The target, a bacterial dinitrogenase iron-molybdenum cofactor biosynthesis protein: MRIAFTVFDKDKMIIDESFGRAKLFLVYDSGEKKWEEFENVQNFKAPQGAGLQAAQTIINANVDVVISKNIGPKAFNLLRSQNIKIYTTDEKDIKIVLKLFLEGKLEELKDPNQFGMG

The starting binder, a nanobody: QVQLVESGGGVVQAGGSLRLSCAASGSNLYESYAAWYRQAPGNVRRLVAAITAFGDETNYEDSVRGRFTISRDNAENTVSLQMNSLKPEDTAIYYCNVRTLGGRNRDGEDSWGQGTQVTVSS

Backbone model:
């Protein structure tokens, strides 16, 4: 299972508050027990907003699960169209969040939880 | 649907041992959080031991630490609780809990067994 985290601070492994504007994504592969890093590359001249471009990066990374504090409707709907599940948490430490996910303690987000450009 | 069948309960003298087993169907236990809970008469159901999805990290209630061991057999798709040095206060109905993690092409599910009685006589 490939689990993506939105990252605010890579060195401290801190989750970002928002999906589309995250600096980067960390992906944990639970089968290989390895971390991968993906830049959130944004083309500000593209017709797609930040949320959709971030969601496409996640899709291209073959992700099964996204863990983010907040996500807008466009990104949410695109990820869900690919059957990618989204989980939310109030915890900021990515290592702690991964443990909570593996214990089945994270809440699956059934609807987007960020208004506006998402 | 996940189905869970507990076995291995019974009556044992204090100081004895029992091994509980929980067989799962409809779920891959390696990809699931698995736990044993217990409920003594007149009490709420409480966590006894747990094992994480995709790994072997375990957690124990303080009163059973060092006496009980949770393990998962991925080939048999079972989670077990080895109970040693049993005490009368370990008398309870023991329940298997499995939380299948939801991901792409799979929904999450929280499943419970029917329970197995453990009775420790003095």
């Amino acid at each position: 299972m490939r689990i993506a985290f939105t990252v605010f601070d890579k060195d401290k492994m801190i989750i970002d508050e928002s999906f589309g504007r995250a600096k980067l994504f960390l992906v944990y592969d639970s089968g290989e027990k390895k971390w991968e890093e993906f830049e959130n590359v944004q083309n500000f001249k593209a017709p797609q907003g930040a949320g959709l471009q971030a969601a496409q990066t996640i899709i291209n990374a073959n992700v099964d699960v996204v863990i983010s504090k907040n996500i807008g409707p466009k990104a949410f709907n695109l990820l869900r169209s690919q059957n990618i599940k989204i989980y939310t948490t109030d915890e900021k430490d990515i290592k702690i969040v991964l443990k909570l996910f593996l214990e089945g303690k994270l809440e699956e987000l059934k609807d987007p939880n960020q208004f506006g450009m998402g | 649907q996940v189905q869970l069948v507990e076995s291995g309960g019974g009556v044992v003298q204090a100081g004895g041992s029992l091994r509980l087993s929980c067989a799962a169907s409809g779920s891959n236990l390696y990809e699931s959080y698995a736990a044993w809970y217990r409920q003594a008469p007149g009490n709420v159901r409480r966590l006894v031991a747990a094992i994480t999805a995709f790994g072997d990290e375990t957690n124990y209630e303080d009163s059973v630490r060092g006496r009980f061991t949770i393990s998962r057999d991925n080939a048999e798709n079972t989670v077990s609780l080895q109970m040693n040095s049993l005490k009368p206060e370990d008398t309870a109905i023991y329940y298997c809990n499995v939380r299948t993690l939801g991901g792409r092409n799979r929904d999450g599910e929280d499943s419970w067994g029917q329970g197995t009685q453990v009775t420790v006589s003095s």

The site includes a helix carrying the target's Lys99, Phe101, Leu102 and Glu103, a strand carrying Lys85 and Tyr87, and loop residues such as Met1, Ser30, Asn62, Asp64, Asn83 and Ile84. The nanobody meets it with all three binding loops, CDR1, CDR2 and CDR3. Numbering runs sequentially along each chain, without an antibody scheme. Every structure and binding outcome here is computed, and none has been checked by experiment.

Each mutant edits the binder and is compared with the current lead, initially the starting design.

Problem: What happens if we change alanine 53 to glycine in CDR2?

Solution: Predicted affinity is far lower. Ala53 rests against the target's Leu102 and shares a backbone hydrogen bond with it, whereas the mutant cannot be placed reliably. Glycine removes the methyl group and probably loosens the loop.

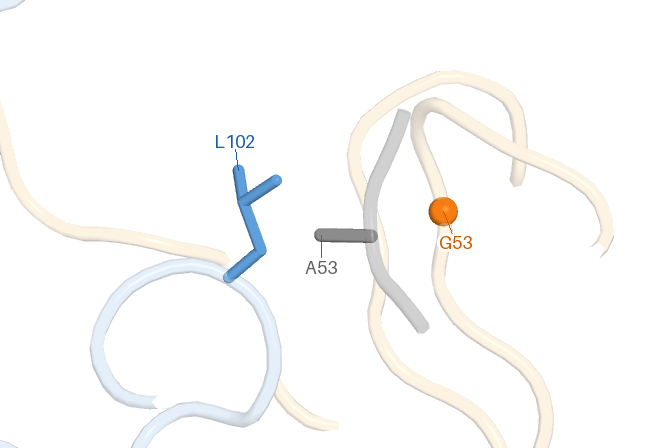
Alanine 53 to glycine beside the target's Leu102, with the old side chain gray, the new one orange and target residues blue. The close-ups each come from a single predicted structure, whose polar contacts are dashed; the text counts only contacts that most of the models share.

Problem: How about alanine 53 to leucine?

Solution: This is also predicted to bind far more weakly, again without a dependable pose. With the backbone so close to the target's Leu102, there may be room for a methyl group and little more.

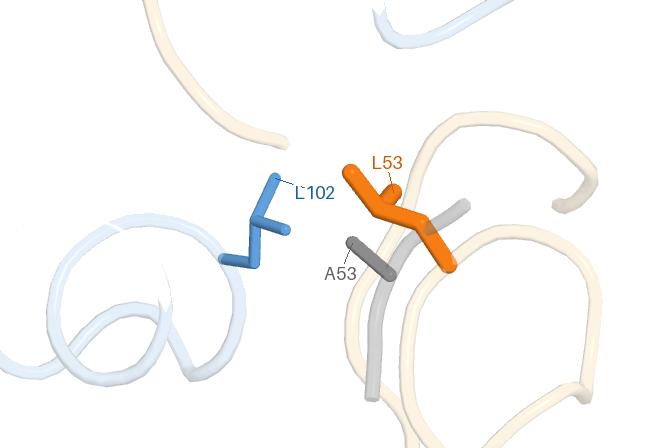
Alanine 53 to leucine near the target's Leu102.

Problem: What does threonine 52 to proline do in CDR2?

Solution: It is expected to help, and becomes the current lead. The contacts do not show why: both residues only graze the target's Leu102 and Glu103, and the binder's Phe54 loses its packing against Leu102. Proline's ring restricts the backbone, which may steady the loop.

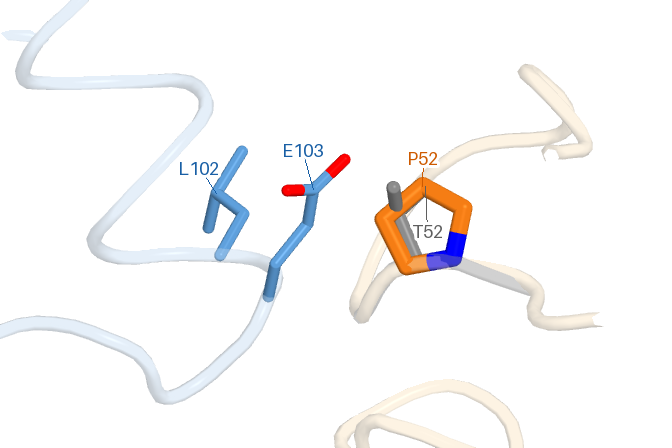
Threonine 52 to proline beside the target's Leu102 and Glu103.

Problem: What if we pair tyrosine 33 to aspartate in CDR1 with arginine 104 to phenylalanine in CDR3?

Solution: The pair is computed to be highly unfavorable, and yields no trustworthy pose. In the lead, Tyr33 lies against the target's Glu103, which could repel an aspartate. Arg104 makes a salt bridge and a backbone hydrogen bond with the target's Asp64, hydrogen bonds to Asn62, and presses against both, along with Asn83 and Ile84. Phenylalanine has no polar side chain to offer them. Either edit could be responsible.

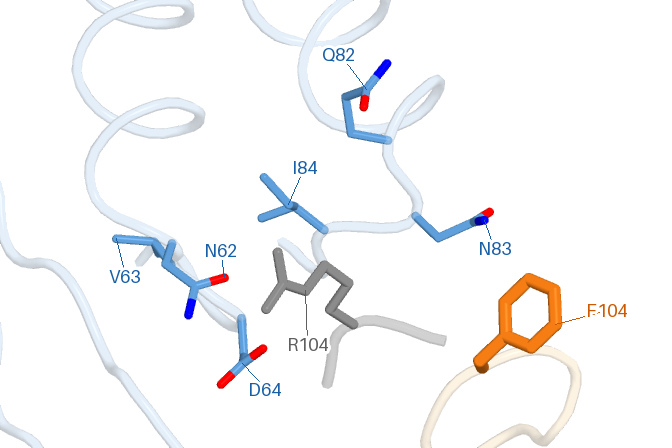
Arginine 104 to phenylalanine, overlaid on the lead's pose among the target's Asn62, Asp64, Asn83 and Ile84.

Problem: How does glycine 102 to alanine fare in CDR3?

Solution: Predicted affinity is about the same, so the lead stands. Alanine keeps the backbone hydrogen bond to the target's Tyr87 and adds packing against Lys85, to which the binder's Gly103 and Arg106 now make backbone hydrogen bonds. The extra contacts bring no clear gain.

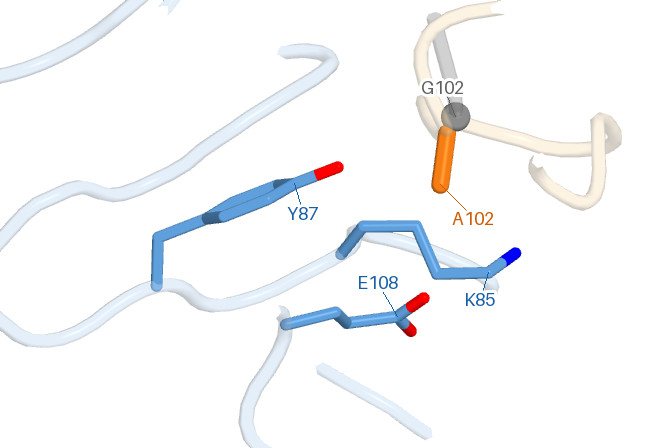
Glycine 102 to alanine near the target's Lys85 and Tyr87.

Problem: And proline 52 to valine together with glycine 102 to alanine?

Solution: This mutant is predicted to bind more weakly. Val52 settles against the target's Leu102, Ala102 keeps the bond to Tyr87, and the new backbone bonds to Lys85 recur, while the binder's Arg99 loses its packing against the target's Gly104. Since the alanine alone is neutral on this lead, replacing the proline is the likely cost.

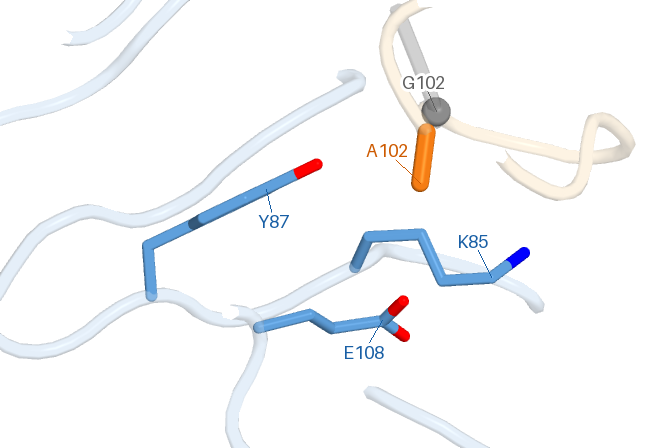
Glycine 102 to alanine in the double mutant, near the target's Lys85 and Tyr87.

Problem: What comes of tyrosine 33 to valine?

Solution: Predicted affinity is higher, and this is now the current lead. Valine still meets the target's Glu103, and the binder's Pro52 gains packing there too, although Arg99 slips off the target's Gly104. The smaller side chain may let CDR1 and CDR2 close in together.

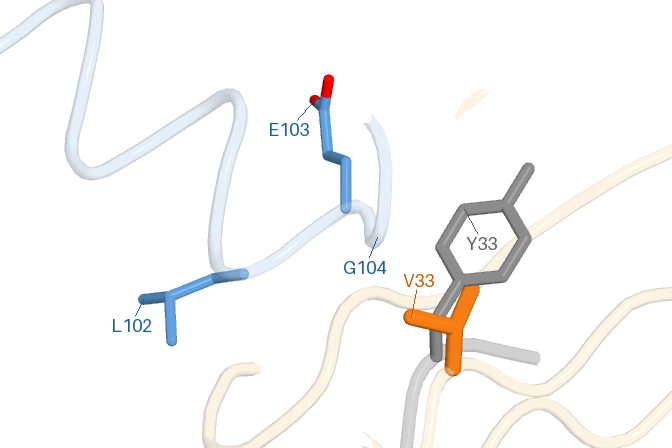
Tyrosine 33 to valine beside the target's Leu102, Glu103 and Gly104.

Problem: What is the effect of proline 52 to methionine?

Solution: It is expected to hurt. Methionine lies against the target's Leu102 and Glu103 just as proline now does, so the difference may come from losing the rigid ring.

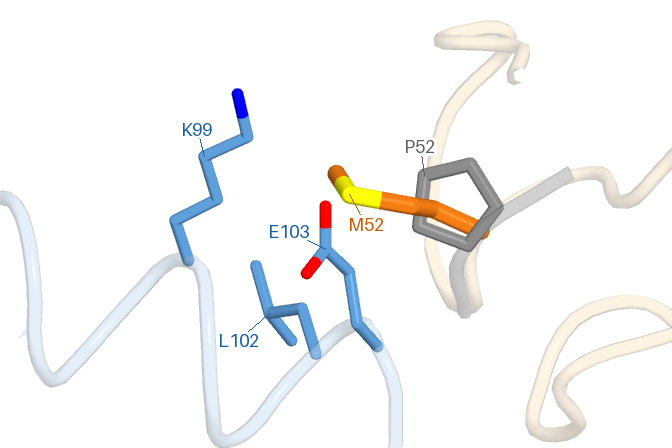
Proline 52 to methionine near the target's Lys99, Leu102 and Glu103.

Problem: What about proline 52 to tyrosine?

Solution: The edit is computed to be unfavorable. Tyrosine keeps the packing against the target's Glu103 but gives up Leu102, which the binder's Phe54 regains. An aromatic ring seems a poor substitute for proline's backbone constraint.

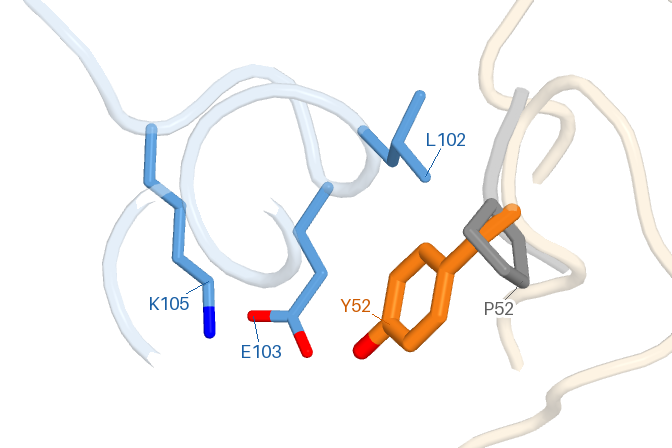
Proline 52 to tyrosine near the target's Leu102, Glu103 and Lys105.

Problem: And proline 52 to glutamate?

Solution: Predicted affinity falls steeply, and no convincing pose emerges. Beyond removing the ring, this would put a negative charge beside the target's hydrophobic Leu102 and acidic Glu103, plausibly explaining the larger penalty.

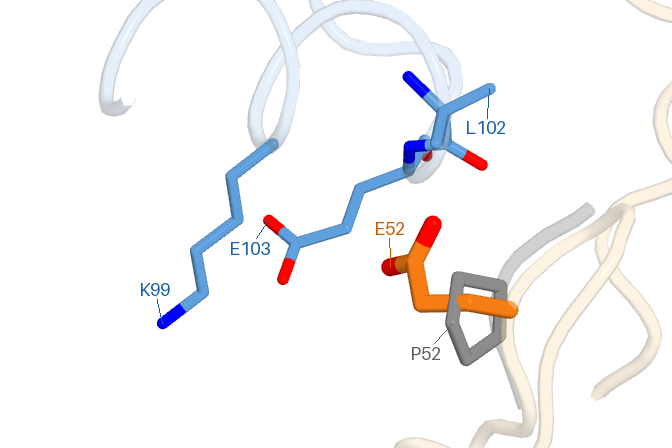
Proline 52 to glutamate, overlaid on the lead's pose by the target's Lys99, Leu102 and Glu103.

Problem: What follows from glycine 103 to serine in CDR3?

Solution: The mutant is predicted to bind more tightly and takes over as the current lead. Glycine only skims the target's Met1, Asp64, Val65, Asn83 and Lys85, whereas serine sits firmly against Met1. Its short side chain probably fills a small gap.

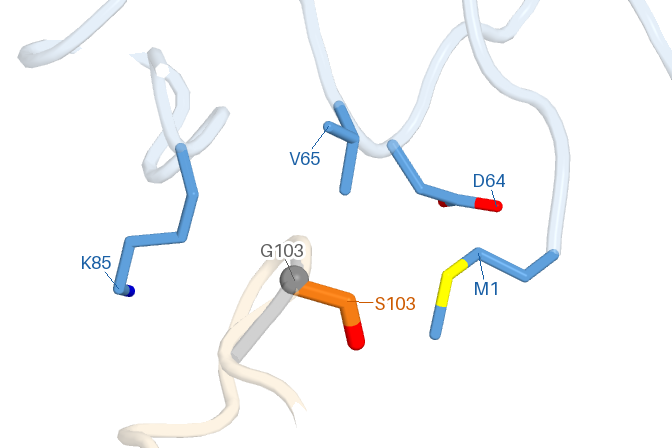
Glycine 103 to serine among the target's Met1, Asp64, Val65 and Lys85.

Problem: What if we combine arginine 99 to lysine with glycine 102 to alanine, both in CDR3?

Solution: The combination is computed to be favorable, and both edits enter the current lead. The binder's Lys99, like the arginine, merely brushes the target's Gly104. Ala102 adds packing against the target's Lys85 and keeps its backbone bond to Tyr87. Alanine alone was neutral in an earlier lead, but neither edit is isolated in this one, so the credit cannot be assigned.

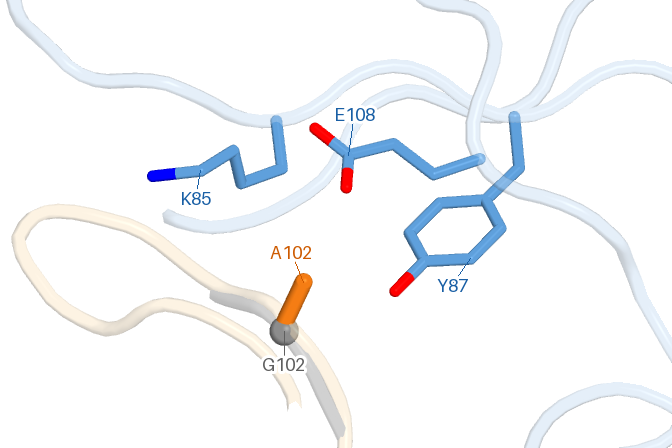
Glycine 102 to alanine, made alongside the lysine edit, near the target's Lys85 and Tyr87.

Problem: How does phenylalanine 54 to tyrosine play out in CDR2?

Solution: Predicted affinity hardly moves, and the lead keeps phenylalanine. Both rings lie against the target's Met1 and Ser30, and the added hydroxyl makes no new bond to the target.

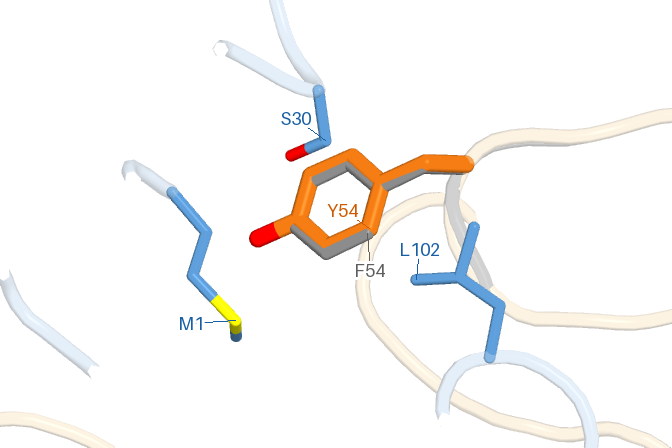
Phenylalanine 54 to tyrosine beside the target's Met1, Ser30 and Leu102.

Problem: What does arginine 104 to lysine do?

Solution: It is predicted to bind about as well, and is not adopted. Lysine loses the salt bridge to the target's Asp64 and the contacts with Asn62. It retains the backbone bond to Asp64 and the packing against Asp64, Asn83 and Ile84, while the binder's Arg106 gains a backbone bond to the target's Lys85. Arginine's particular polar contacts thus appear dispensable, at least when another long, positive side chain stands in.

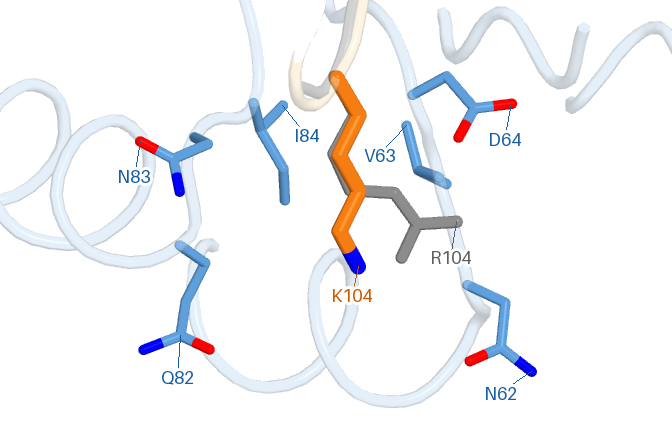
Arginine 104 to lysine among the target's Asn62, Asp64, Asn83 and Ile84.

Problem: What happens with serine 103 to glycine?

Solution: The reversal is expected to hurt. The backbone hydrogen bond to the target's Lys85 survives, but the packing against Met1 disappears, supporting the idea that serine's side chain fills useful space.

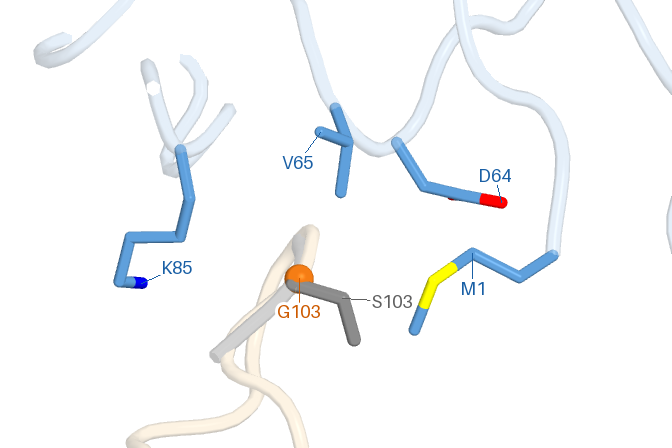
Serine 103 to glycine near the target's Met1 and Lys85.

Problem: How about arginine 106 to leucine in CDR3?

Solution: Predicted affinity is essentially unchanged, as is the lead. Both residues have only glancing contact with the target's Lys85, so this side chain seems to matter little. A new hydrogen bond from the binder's Lys99 to the backbone of the target's Gly104 brings no evident benefit.

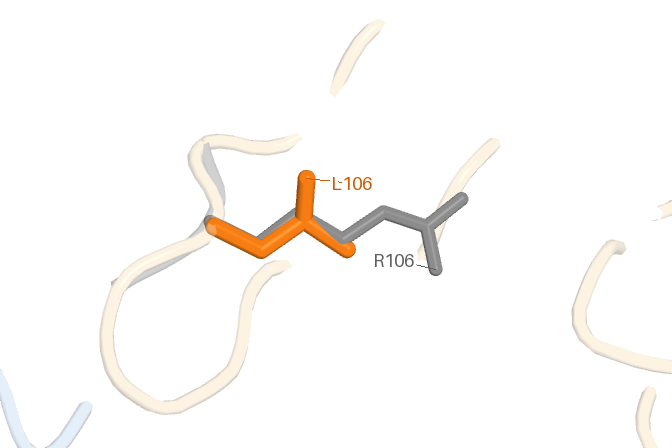
Arginine 106 to leucine, with no target residue near enough to draw.

Problem: What results from valine 33 to tyrosine plus alanine 102 to glycine?

Solution: This mutant is predicted to bind far more weakly. Tyr33 still meets the target's Glu103, but the binder's Pro52 no longer packs there. Gly102 keeps the backbone bond to the target's Tyr87 and loses the packing against Lys85. The earlier gain from valine suggests that tyrosine contributes, though the two costs cannot be separated here.

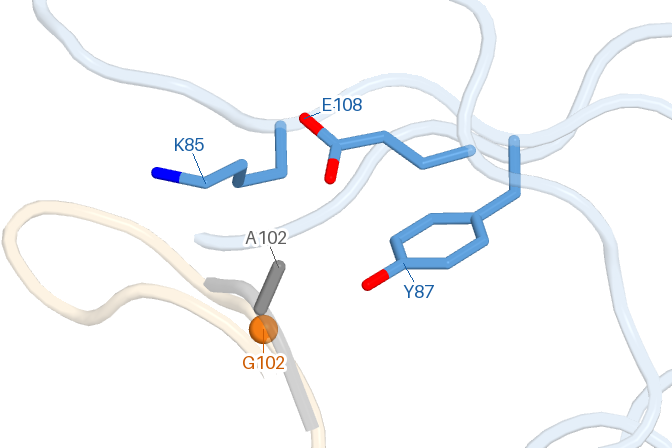
Alanine 102 to glycine near the target's Lys85 and Tyr87.

Problem: How does alanine 102 to isoleucine compare?

Solution: Predicted affinity is lower. Isoleucine keeps both the packing against the target's Lys85 and the backbone bond to Tyr87, so the contacts leave this unexplained. Its branched bulk may strain a spot that accepts glycine and alanine.

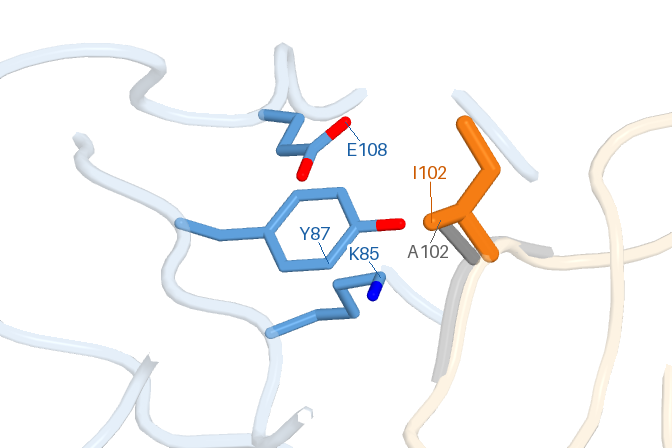
Alanine 102 to isoleucine beside the target's Lys85, Tyr87 and Glu108.

Problem: What if we change the binder's lysine 99 to tyrosine?

Solution: It is expected to hurt badly. Lysine only brushes the target's Gly104, yet with tyrosine the whole pose shifts. Tyr99 finds no lasting contact, and the binder's Arg104 loses its packing against the target's Asn62. Position 99 may help shape CDR3, although the contacts cannot confirm that.

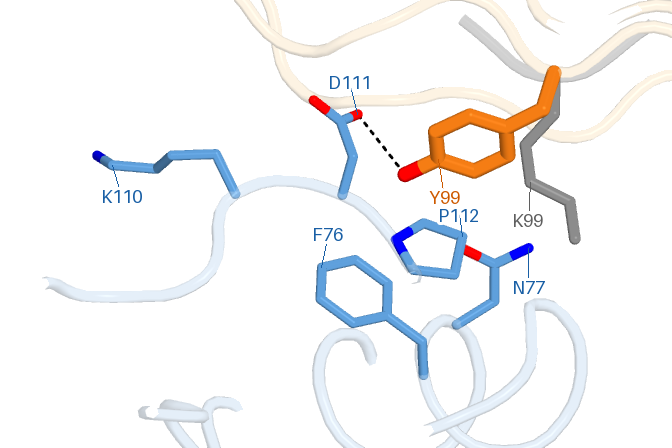
Lysine 99 to tyrosine, with the old binder overlaid on the new pose, near the target's Phe76, Asn77, Lys110, Asp111 and Pro112.

The best design overall carries five edits: tyrosine 33 to valine, threonine 52 to proline, arginine 99 to lysine, glycine 102 to alanine and glycine 103 to serine. It is predicted to bind far more tightly than the starting nanobody, with a confidently modelled interface.

Its sequence: QVQLVESGGGVVQAGGSLRLSCAASGSNLYESVAAWYRQAPGNVRRLVAAIPAFGDETNYEDSVRGRFTISRDNAENTVSLQMNSLKPEDTAIYYCNVKTLASRNRDGEDSWGQGTQVTVSS

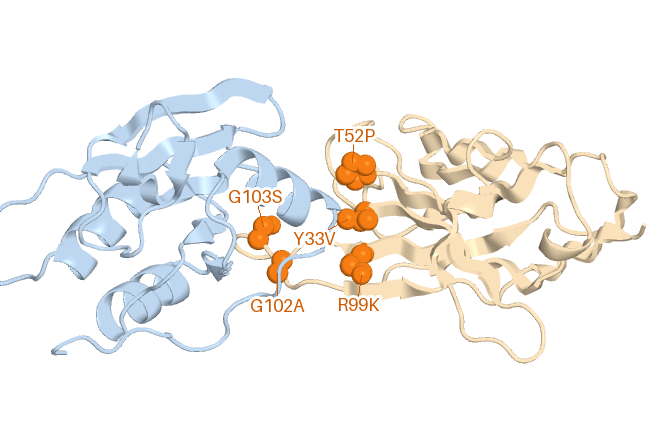
The final complex, with the target pale blue, the binder pale orange and the side chains that differ from the start as orange spheres.

So what does this target want? Against its Leu102 and Glu103, the predictions favor compact binder residues: valine at 33, proline at 52 and alanine at 53, whose backbone bonds to Leu102. Next door, either phenylalanine or tyrosine at 54 covers the target's Met1 and Ser30.

In CDR3, the predictions favor a small residue at 102, with its backbone bonded to the target's Tyr87, and serine at 103, reaching Met1. Arginine or lysine at 104 suits the patch around the target's Asp64, Asn83 and Ile84, while 106 tolerates either arginine or leucine. Other contacts persist but are untested by edits: the binder's Glu57 and Asp107 form salt bridges with the target's Lys99 and Lys85 respectively, its Leu101 lies against the target's Phe101 and Leu102, and its Asn105 hydrogen bonds to the target's Asn83.

The predictions argue against replacing the binder's Pro52, especially with glutamate, against shrinking or enlarging Ala53, and against isoleucine at 102 or glycine at 103. They also favor keeping lysine over tyrosine at 99, a position that hardly meets the target but can still move the modelled pose.